The target is an mRNA interferase from unclassified Caudoviricetes: MRYKQNVCRGDVFYADLNPVIGSEQGGIRPVLILQNNIGNRFSPTIIVVPLTTKPKKCLPMHHVITKGNYEFLLADSIALVEQIRSIDRSRLKEWIGSLLDKDVERIYTKAIINLASD

The starting binder is a nanobody, numbered sequentially along its chain: QVQLAESGGGLVQAGGSLRLSCAASGRTVIYIVMGWFRQAPGKERDFVAGINVFTGRTYYADSVKGRFTITRDNYKNTLYLQMDSLKPEDTAVYYCKGLYIDSETRLAASVWGQGTLVTVSS

Structure prediction before any mutation:
Amino acid sequence: MRYKQNVCRGDVFYADLNPVIGSEQGGIRPVLILQNNIGNRFSPTIIVVPLTTKPKKCLPMHHVITKGNYEFLLADSIALVEQIRSIDRSRLKEWIGSLLDKDVERIYTKAIINLASD
Amino acid sequence: QVQLAESGGGLVQAGGSLRLSCAASGRTVIYIVMGWFRQAPGKERDFVAGINVFTGRTYYADSVKGRFTITRDNYKNTLYLQMDSLKPEDTAVYYCKGLYIDSETRLAASVWGQGTLVTVSS
Repeated sequence: MRYKQNVCRGDVFYADLNPVIGSEQGGIRPVLILQNNIGNRFSPTIIVVPLTTKPKKCLPMHHVITKGNYEFLLADSIALVEQIRSIDRSRLKEWIGSLLDKDVERIYTKAIINLASD
Repeated sequence: QVQLAESGGGLVQAGGSLRLSCAASGRTVIYIVMGWFRQAPGKERDFVAGINVFTGRTYYADSVKGRFTITRDNYKNTLYLQMDSLKPEDTAVYYCKGLYIDSETRLAASVWGQGTLVTVSS
């Protein structure tokens, strides 16, 4: 198990997202930490976006994280921007790795731009 | 309960400036990103500028880079768009939008403002 003492923006952890309602992404899944590091240090909750390699439905706002940049990924991964959520930090399990800041910022870009389509 | 309200639109000549405001009100929530969008007559609503609420990093459509500046006052919970060197093609209804975490569901939710008209005459 890879250990990381502090949760930082851009980190990818396995997290237990159960229980869920409806079409929410559940199960033990990789999540990307979006919250700023002050919040990550002092807040009991963490803002995350779930990652998947096989979404049931591909939406235009999905951001693809290319495996070739990250050895800890098994395949190209998709950030499910529409399922951003706040979770209790106790749901975070194993640290998997960390994304470059540019990929984290692209997820914010997708979140902003996708808001226009609604 | 969560509301955004834009103000500051109006008529301005080409080359002029305007500053739009977007005041957040109602129930206090945690915003993740906020942005400005615009819709010209007969066109789709387009992204103009955005801000990452946590880091303050800003994002701009290519058509407005160097002319528009997005800022946010966390104290007043107000988003701004400074628009300089305005062109007739900037004429549109400008909308503020926010993505926030709903405190009851713990899920992301969004809110639009009502829009403010900006007209740039030649």

All structures and binding effects described here come from computation, not experiment.

## Candidate 1

The binder bearing V to A at position 33 and I to T at position 101 is predicted to engage the target less tightly than the starting design. Originally, V33 rests on target Y108 and I112, and I101 in CDR3 on target I47, I84 and R85. The candidate cannot be placed reliably, but shrinking two hydrophobic contacts is a plausible cost.

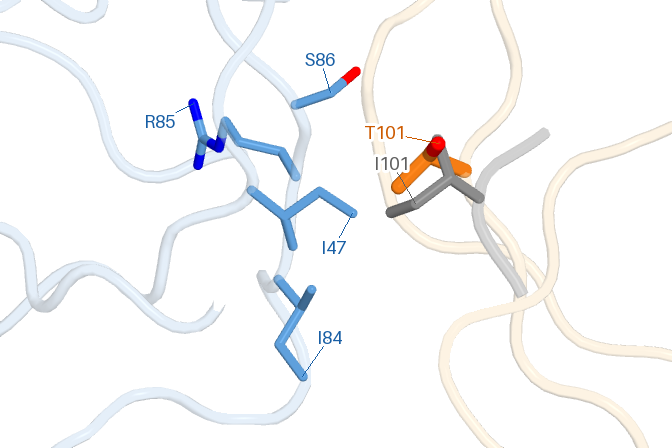
I to T at position 101 beside target I47, I84, R85 and S86, with the old side chain gray, the new orange and target residues blue. The close-ups each come from a single predicted structure, whose polar contacts are dashed; a bond that most other predictions lack is treated as absent in the text.

## Candidate 2

With R to L at position 57 and L to R at position 107, binding is expected to go up. L57 lies against target E105, as the arginine did. R107 keeps the leucine's contacts with target E24 and R85 and adds a salt bridge to E24, which may outweigh repulsion from R85. Both substitutions are carried forward.

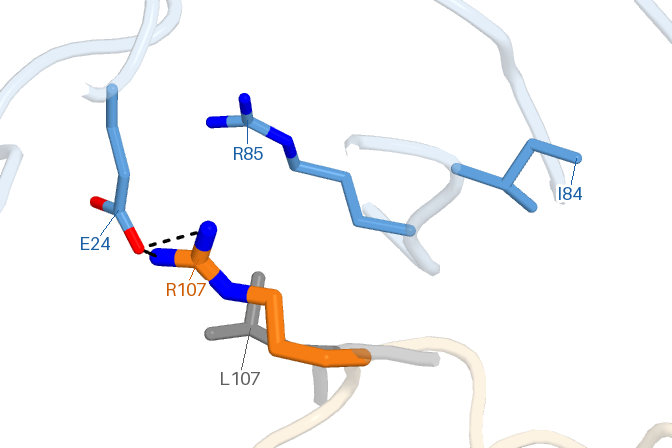
L to R at position 107, with target E24, I84 and R85.

## Candidate 3

After I to D at position 30 and F to K at position 54, predicted binding is reduced relative to the best design so far. Position 30 makes no lasting contact in either form. The F54 ring covers target Q35, I47 and Y108, whereas lysine reaches only N36, so lost packing may contribute.

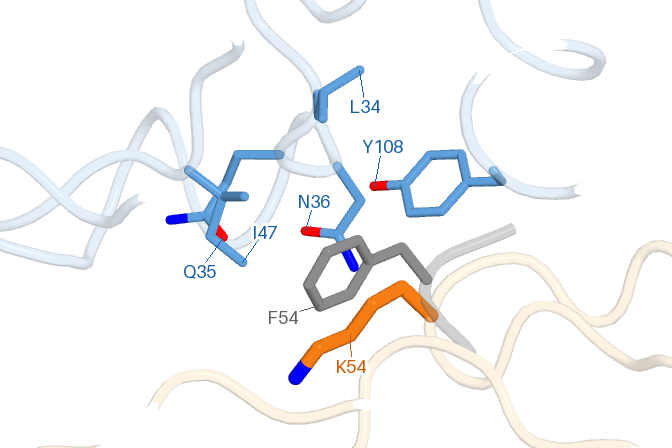
F to K at position 54, near target Q35, N36, I47 and Y108.

## Candidate 4

L to M at position 99 with R to M at position 107 is computed to be a neutral change. M99 still meets target L115. M107 gives up the salt bridge to target E24 but escapes the like charge of R85 and touches Q83, perhaps an even trade. Neither substitution is kept.

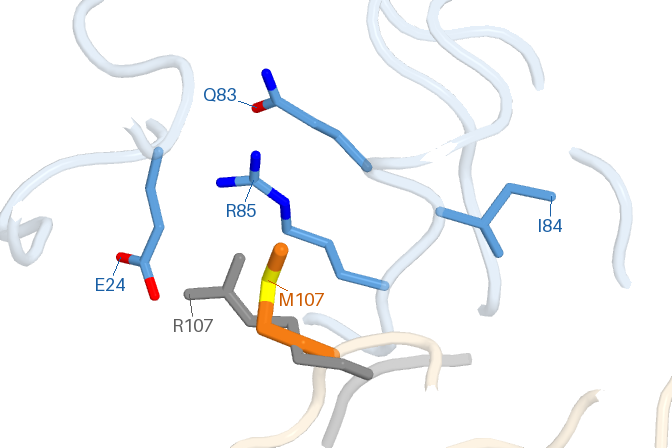
R to M at position 107, with target E24, Q83, I84 and R85.

## Candidate 5

According to the prediction, the candidate with A to K at position 109 and S to A at position 110 binds better than the best design so far. A109 has no stable partner, while lysine reaches target D118, where its positive charge should be welcome. Position 110 only grazes the target's terminal loop before and after. Both substitutions are retained.

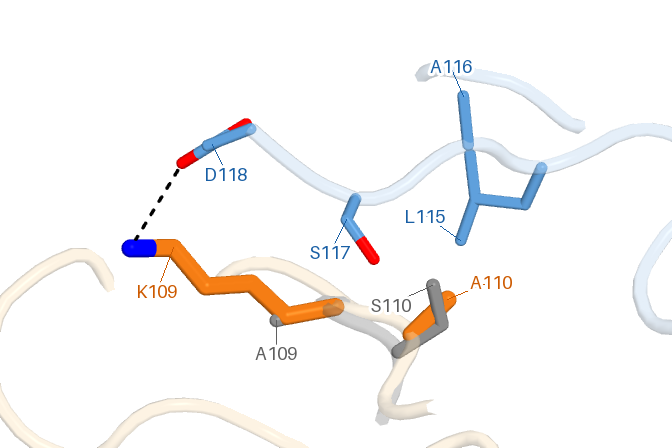
A to K at position 109 and S to A at position 110, along target L115 to D118.

## Candidate 6

With R to G at position 106 and A to S at position 110, modelled affinity falls. Position 106 bonds to target S86 backbone to backbone, and glycine preserves this. S110 gains a hydrogen bond to the backbone of target L115, while binder R107 loses one to that of E82. This exchange does not clearly explain the decline.

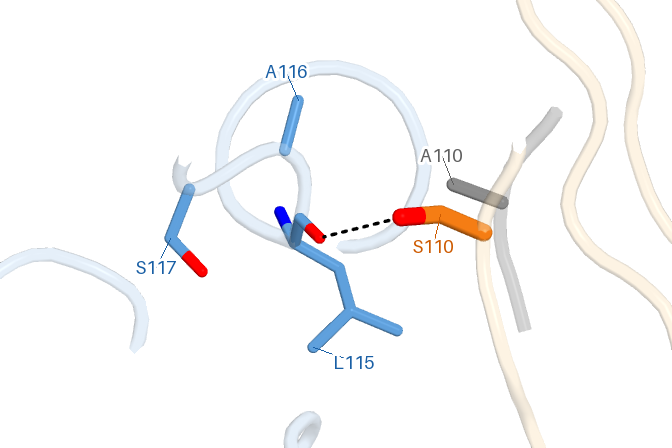
A to S at position 110, beside target L115, A116 and S117.

## Candidate 7

The binder bearing F to D at position 54, L to I at position 99 and R to G at position 106 is predicted to engage the target more tightly than the best design so far. D54 keeps only target Q35 of the ring's partners, though the nearby target R9 may favor an acid over the lysine tried earlier. I99 retains target A111, I112 and L115, and G106 keeps its backbone bond. Elsewhere, binder I32 and Y59 settle onto target Y108 and T109, respectively. All three substitutions go forward, with their separate contributions unresolved.

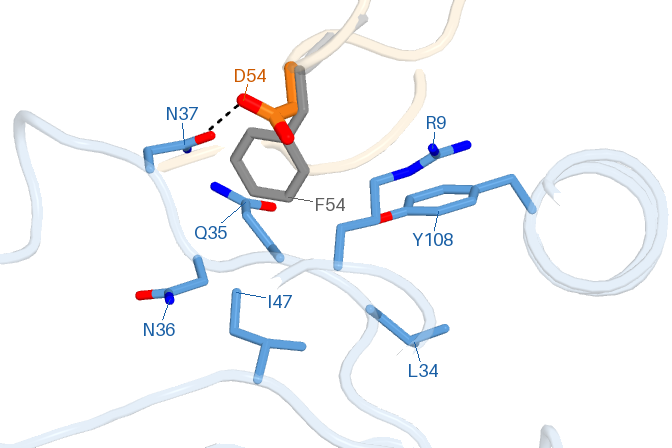
F to D at position 54, with target residues including R9, Q35, I47 and Y108.

## Candidate 8

If V to T at position 53 and E to A at position 104 are applied, binding is expected to stay flat. Neither position holds a persistent contact before or after, which fits the result. The substitutions are not adopted.

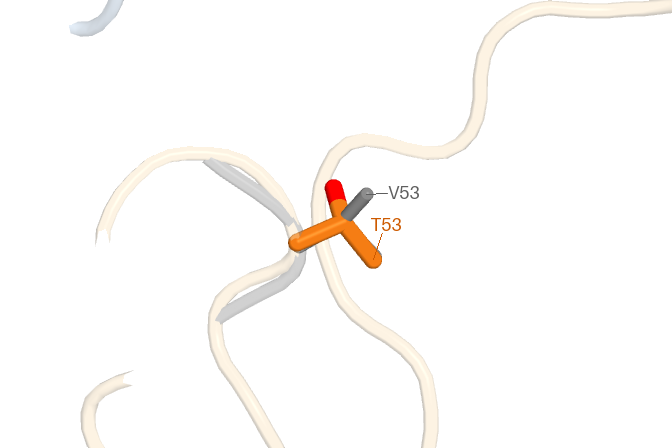
V to T at position 53, with no target residue close enough to draw.

## Candidate 9

After I to V at position 32 and Y to R at position 59, predicted binding is greatly reduced. V32 still touches target Y108. R59 stays on target T109 but loses the tyrosine's packing and hydrogen bond with E105. That loss is the likelier cause, and it suggests that an opposite charge need not replace a well-placed ring and hydroxyl.

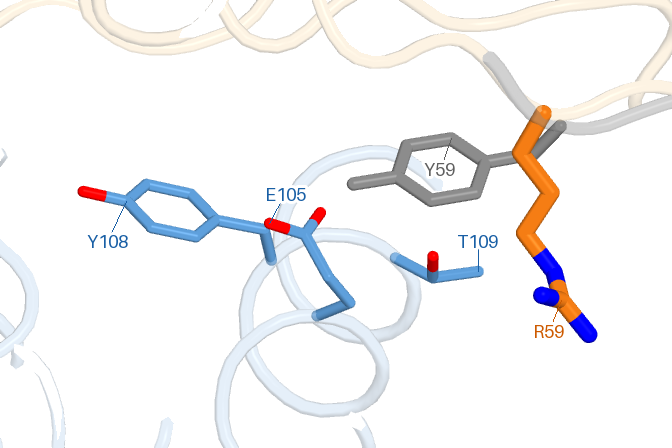
Y to R at position 59, against target E105, Y108 and T109.

## Candidate 10

Y to W at position 31 with S to D at position 103 amounts to a neutral change in the model. W31 merely brushes target Q35, and position 103 remains without a steady partner. Some packing lapses elsewhere, including binder I32 on target Y108, at no evident net cost. The best design so far stands.

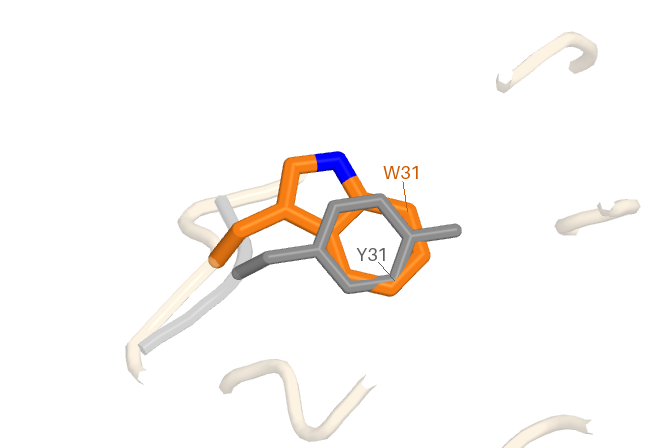
Y to W at position 31, with no target residue near enough to show.

## Candidate 11

The candidate with I to E at position 32, D to H at position 54 and A to N at position 110 is predicted to bind far worse than the best design so far. The replaced residues contact target Y108, Q35 and the A116–S117 pair, respectively. No dependable arrangement emerges for the new ones. A charge in place of hydrophobic packing on Y108 could be costly, but any of the three may contribute.

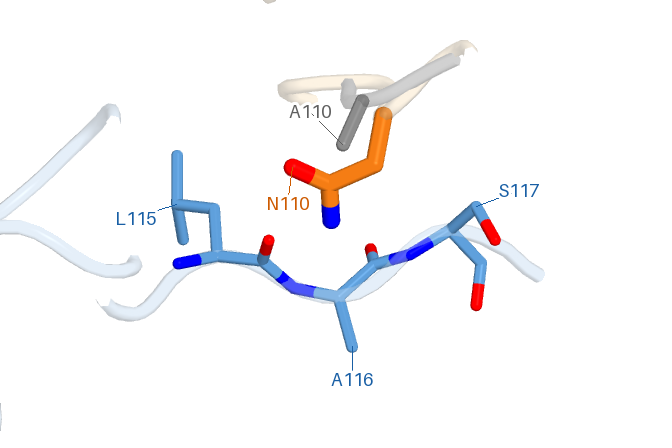
A to N at position 110, overlaid on the earlier design's pose beside target L115, A116 and S117.

## Candidate 12

With N to S at position 52 and A to D at position 110, computed affinity falls. N52 hydrogen-bonds to target E105 and lies on Y108, both of which the shorter serine scarcely reaches. D110 adds hydrogen bonds to target S117, and binder D54 gains a salt bridge to target R9. These gains apparently fail to repay the loosening at position 52 or the cost of stripping water from an aspartate.

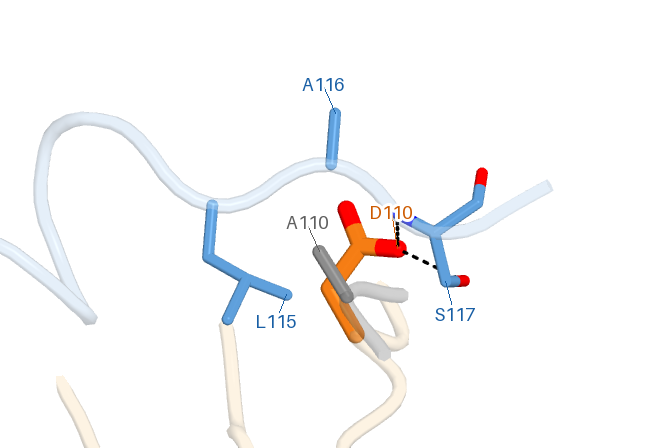
A to D at position 110, with target L115, A116 and S117.

## Candidate 13

The binder bearing I to T at position 101 and G to E at position 106 is predicted to hold the target far less tightly than the best design so far. Beforehand, I101 rests on target I47 and G106 pairs with the backbone of target S86; the new contacts are too uncertain to describe. Threonine at 101 also features in candidate 1, which suggests that polarity suits this spot poorly, although neither case isolates it.

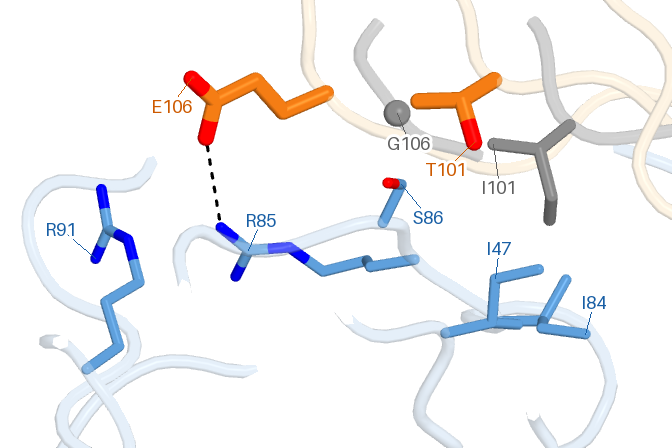
I to T at position 101 and G to E at position 106, near target I47, I84, R85, S86 and R91.

## Candidate 14

Given L to S at position 57, I to L at position 99 and I to V at position 101, binding is expected to go down. S57 nearly loses touch with target E105. L99 keeps the same hydrophobic partners, and V101 meets target S86 as well as I47. Binder I32, Y59 and R107 each lose some packing, so the cost may be spread across the interface.

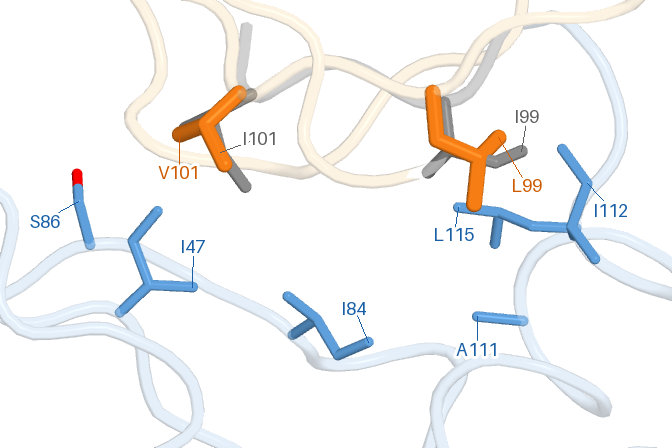
I to L at position 99 and I to V at position 101, among target I47, I84, S86, A111, I112 and L115.

## Candidate 15

After Y to W at position 31 and V to T at position 53, predicted binding is essentially unchanged. W31 again skims target Q35 and T53 finds no lasting partner, while binder R107 slips off target R85. Both substitutions also appear in earlier neutral pairs, suggesting tolerant positions. Neither is carried forward.

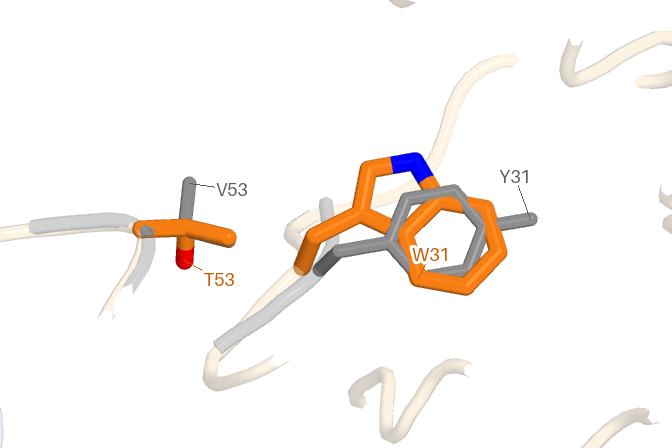
Y to W at position 31 and V to T at position 53, with no target residue within drawing range.

## Candidate 16

Y to R at position 59 with I to P at position 101 is computed to be a large setback. It removes the tyrosine bonded to target E105 and the isoleucine resting on target I47. Proline might also distort CDR3, but the modelled complex is too uncertain to tell.

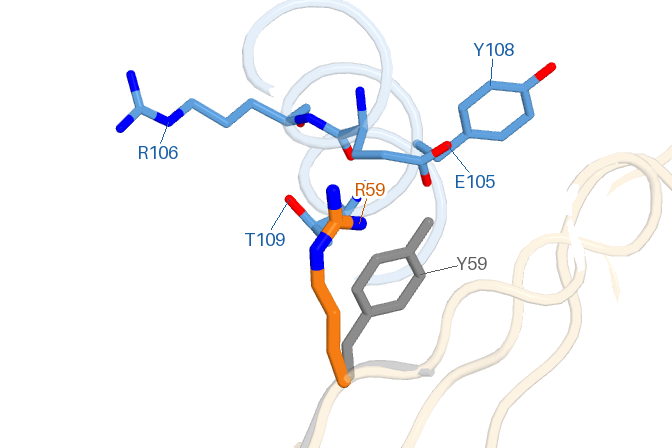
Y to R at position 59, superimposed on the earlier design's pose near target E105, R106, Y108 and T109.

## Candidate 17

According to the prediction, the candidate with T to D at position 55 and Y to D at position 59 binds far worse than the best design so far. In that design, T55 touches target R9, and Y59 spans target E105 and T109. The candidate has no trustworthy placement, but D59 would lack the ring and might repel E105.

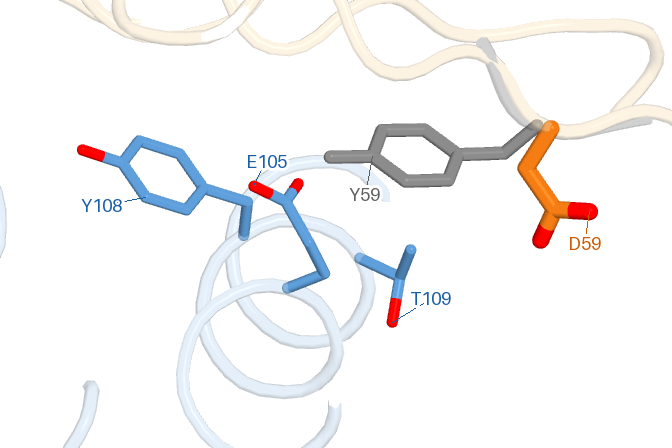
Y to D at position 59, laid onto the earlier design's pose beside target E105, Y108 and T109.

## What the target asks of a binder

Candidate 7 is the best design overall, with far better predicted binding than the start and an interface modelled with moderate confidence. It carries the substituted residues D54, L57, I99, G106, R107, K109 and A110.

Its sequence is: QVQLAESGGGLVQAGGSLRLSCAASGRTVIYIVMGWFRQAPGKERDFVAGINVDTGLTYYADSVKGRFTITRDNYKNTLYLQMDSLKPEDTAVYYCKGIYIDSETGRAKAVWGQGTLVTVSS

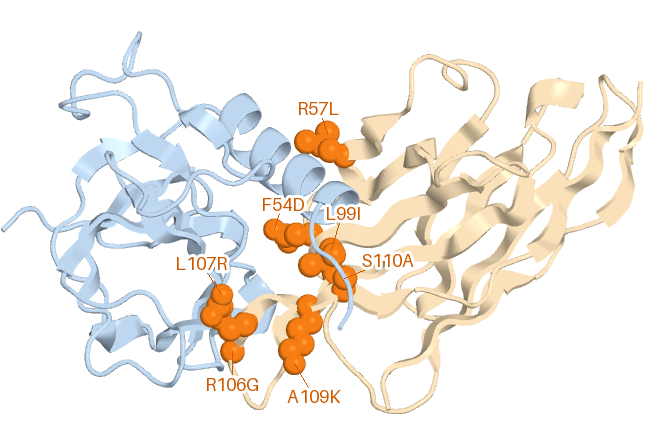
The final complex, with the target pale blue, the binder pale orange and side chains that differ from the start as orange spheres.

The predictions favor hydrophobic cover for the target's Y108 to L115 stretch, supplied by binder I32, V33, F37, F47 and I99, together with isoleucine at 101 against target I47. Around target E105 they favor tyrosine at 59 and asparagine at 52, which combine hydrogen bonding with packing on the helix.

CDR3 adds polar recognition. Binder G106 and A108 pair with the backbone of target S86 and I84, while K97 and R107 also bond to the target's main chain. The favored design places lysine at 109 in a salt bridge with target D118, next to a small alanine at 110.

The predictions disfavor candidates that put a charge at binder position 32 or 59, shrink I101, or make position 110 polar, although each such substitution is tested only alongside others. The changes tried at 31, 53, 103 and 104 offer little, and extra hydrogen bonds do not by themselves ensure better predicted binding.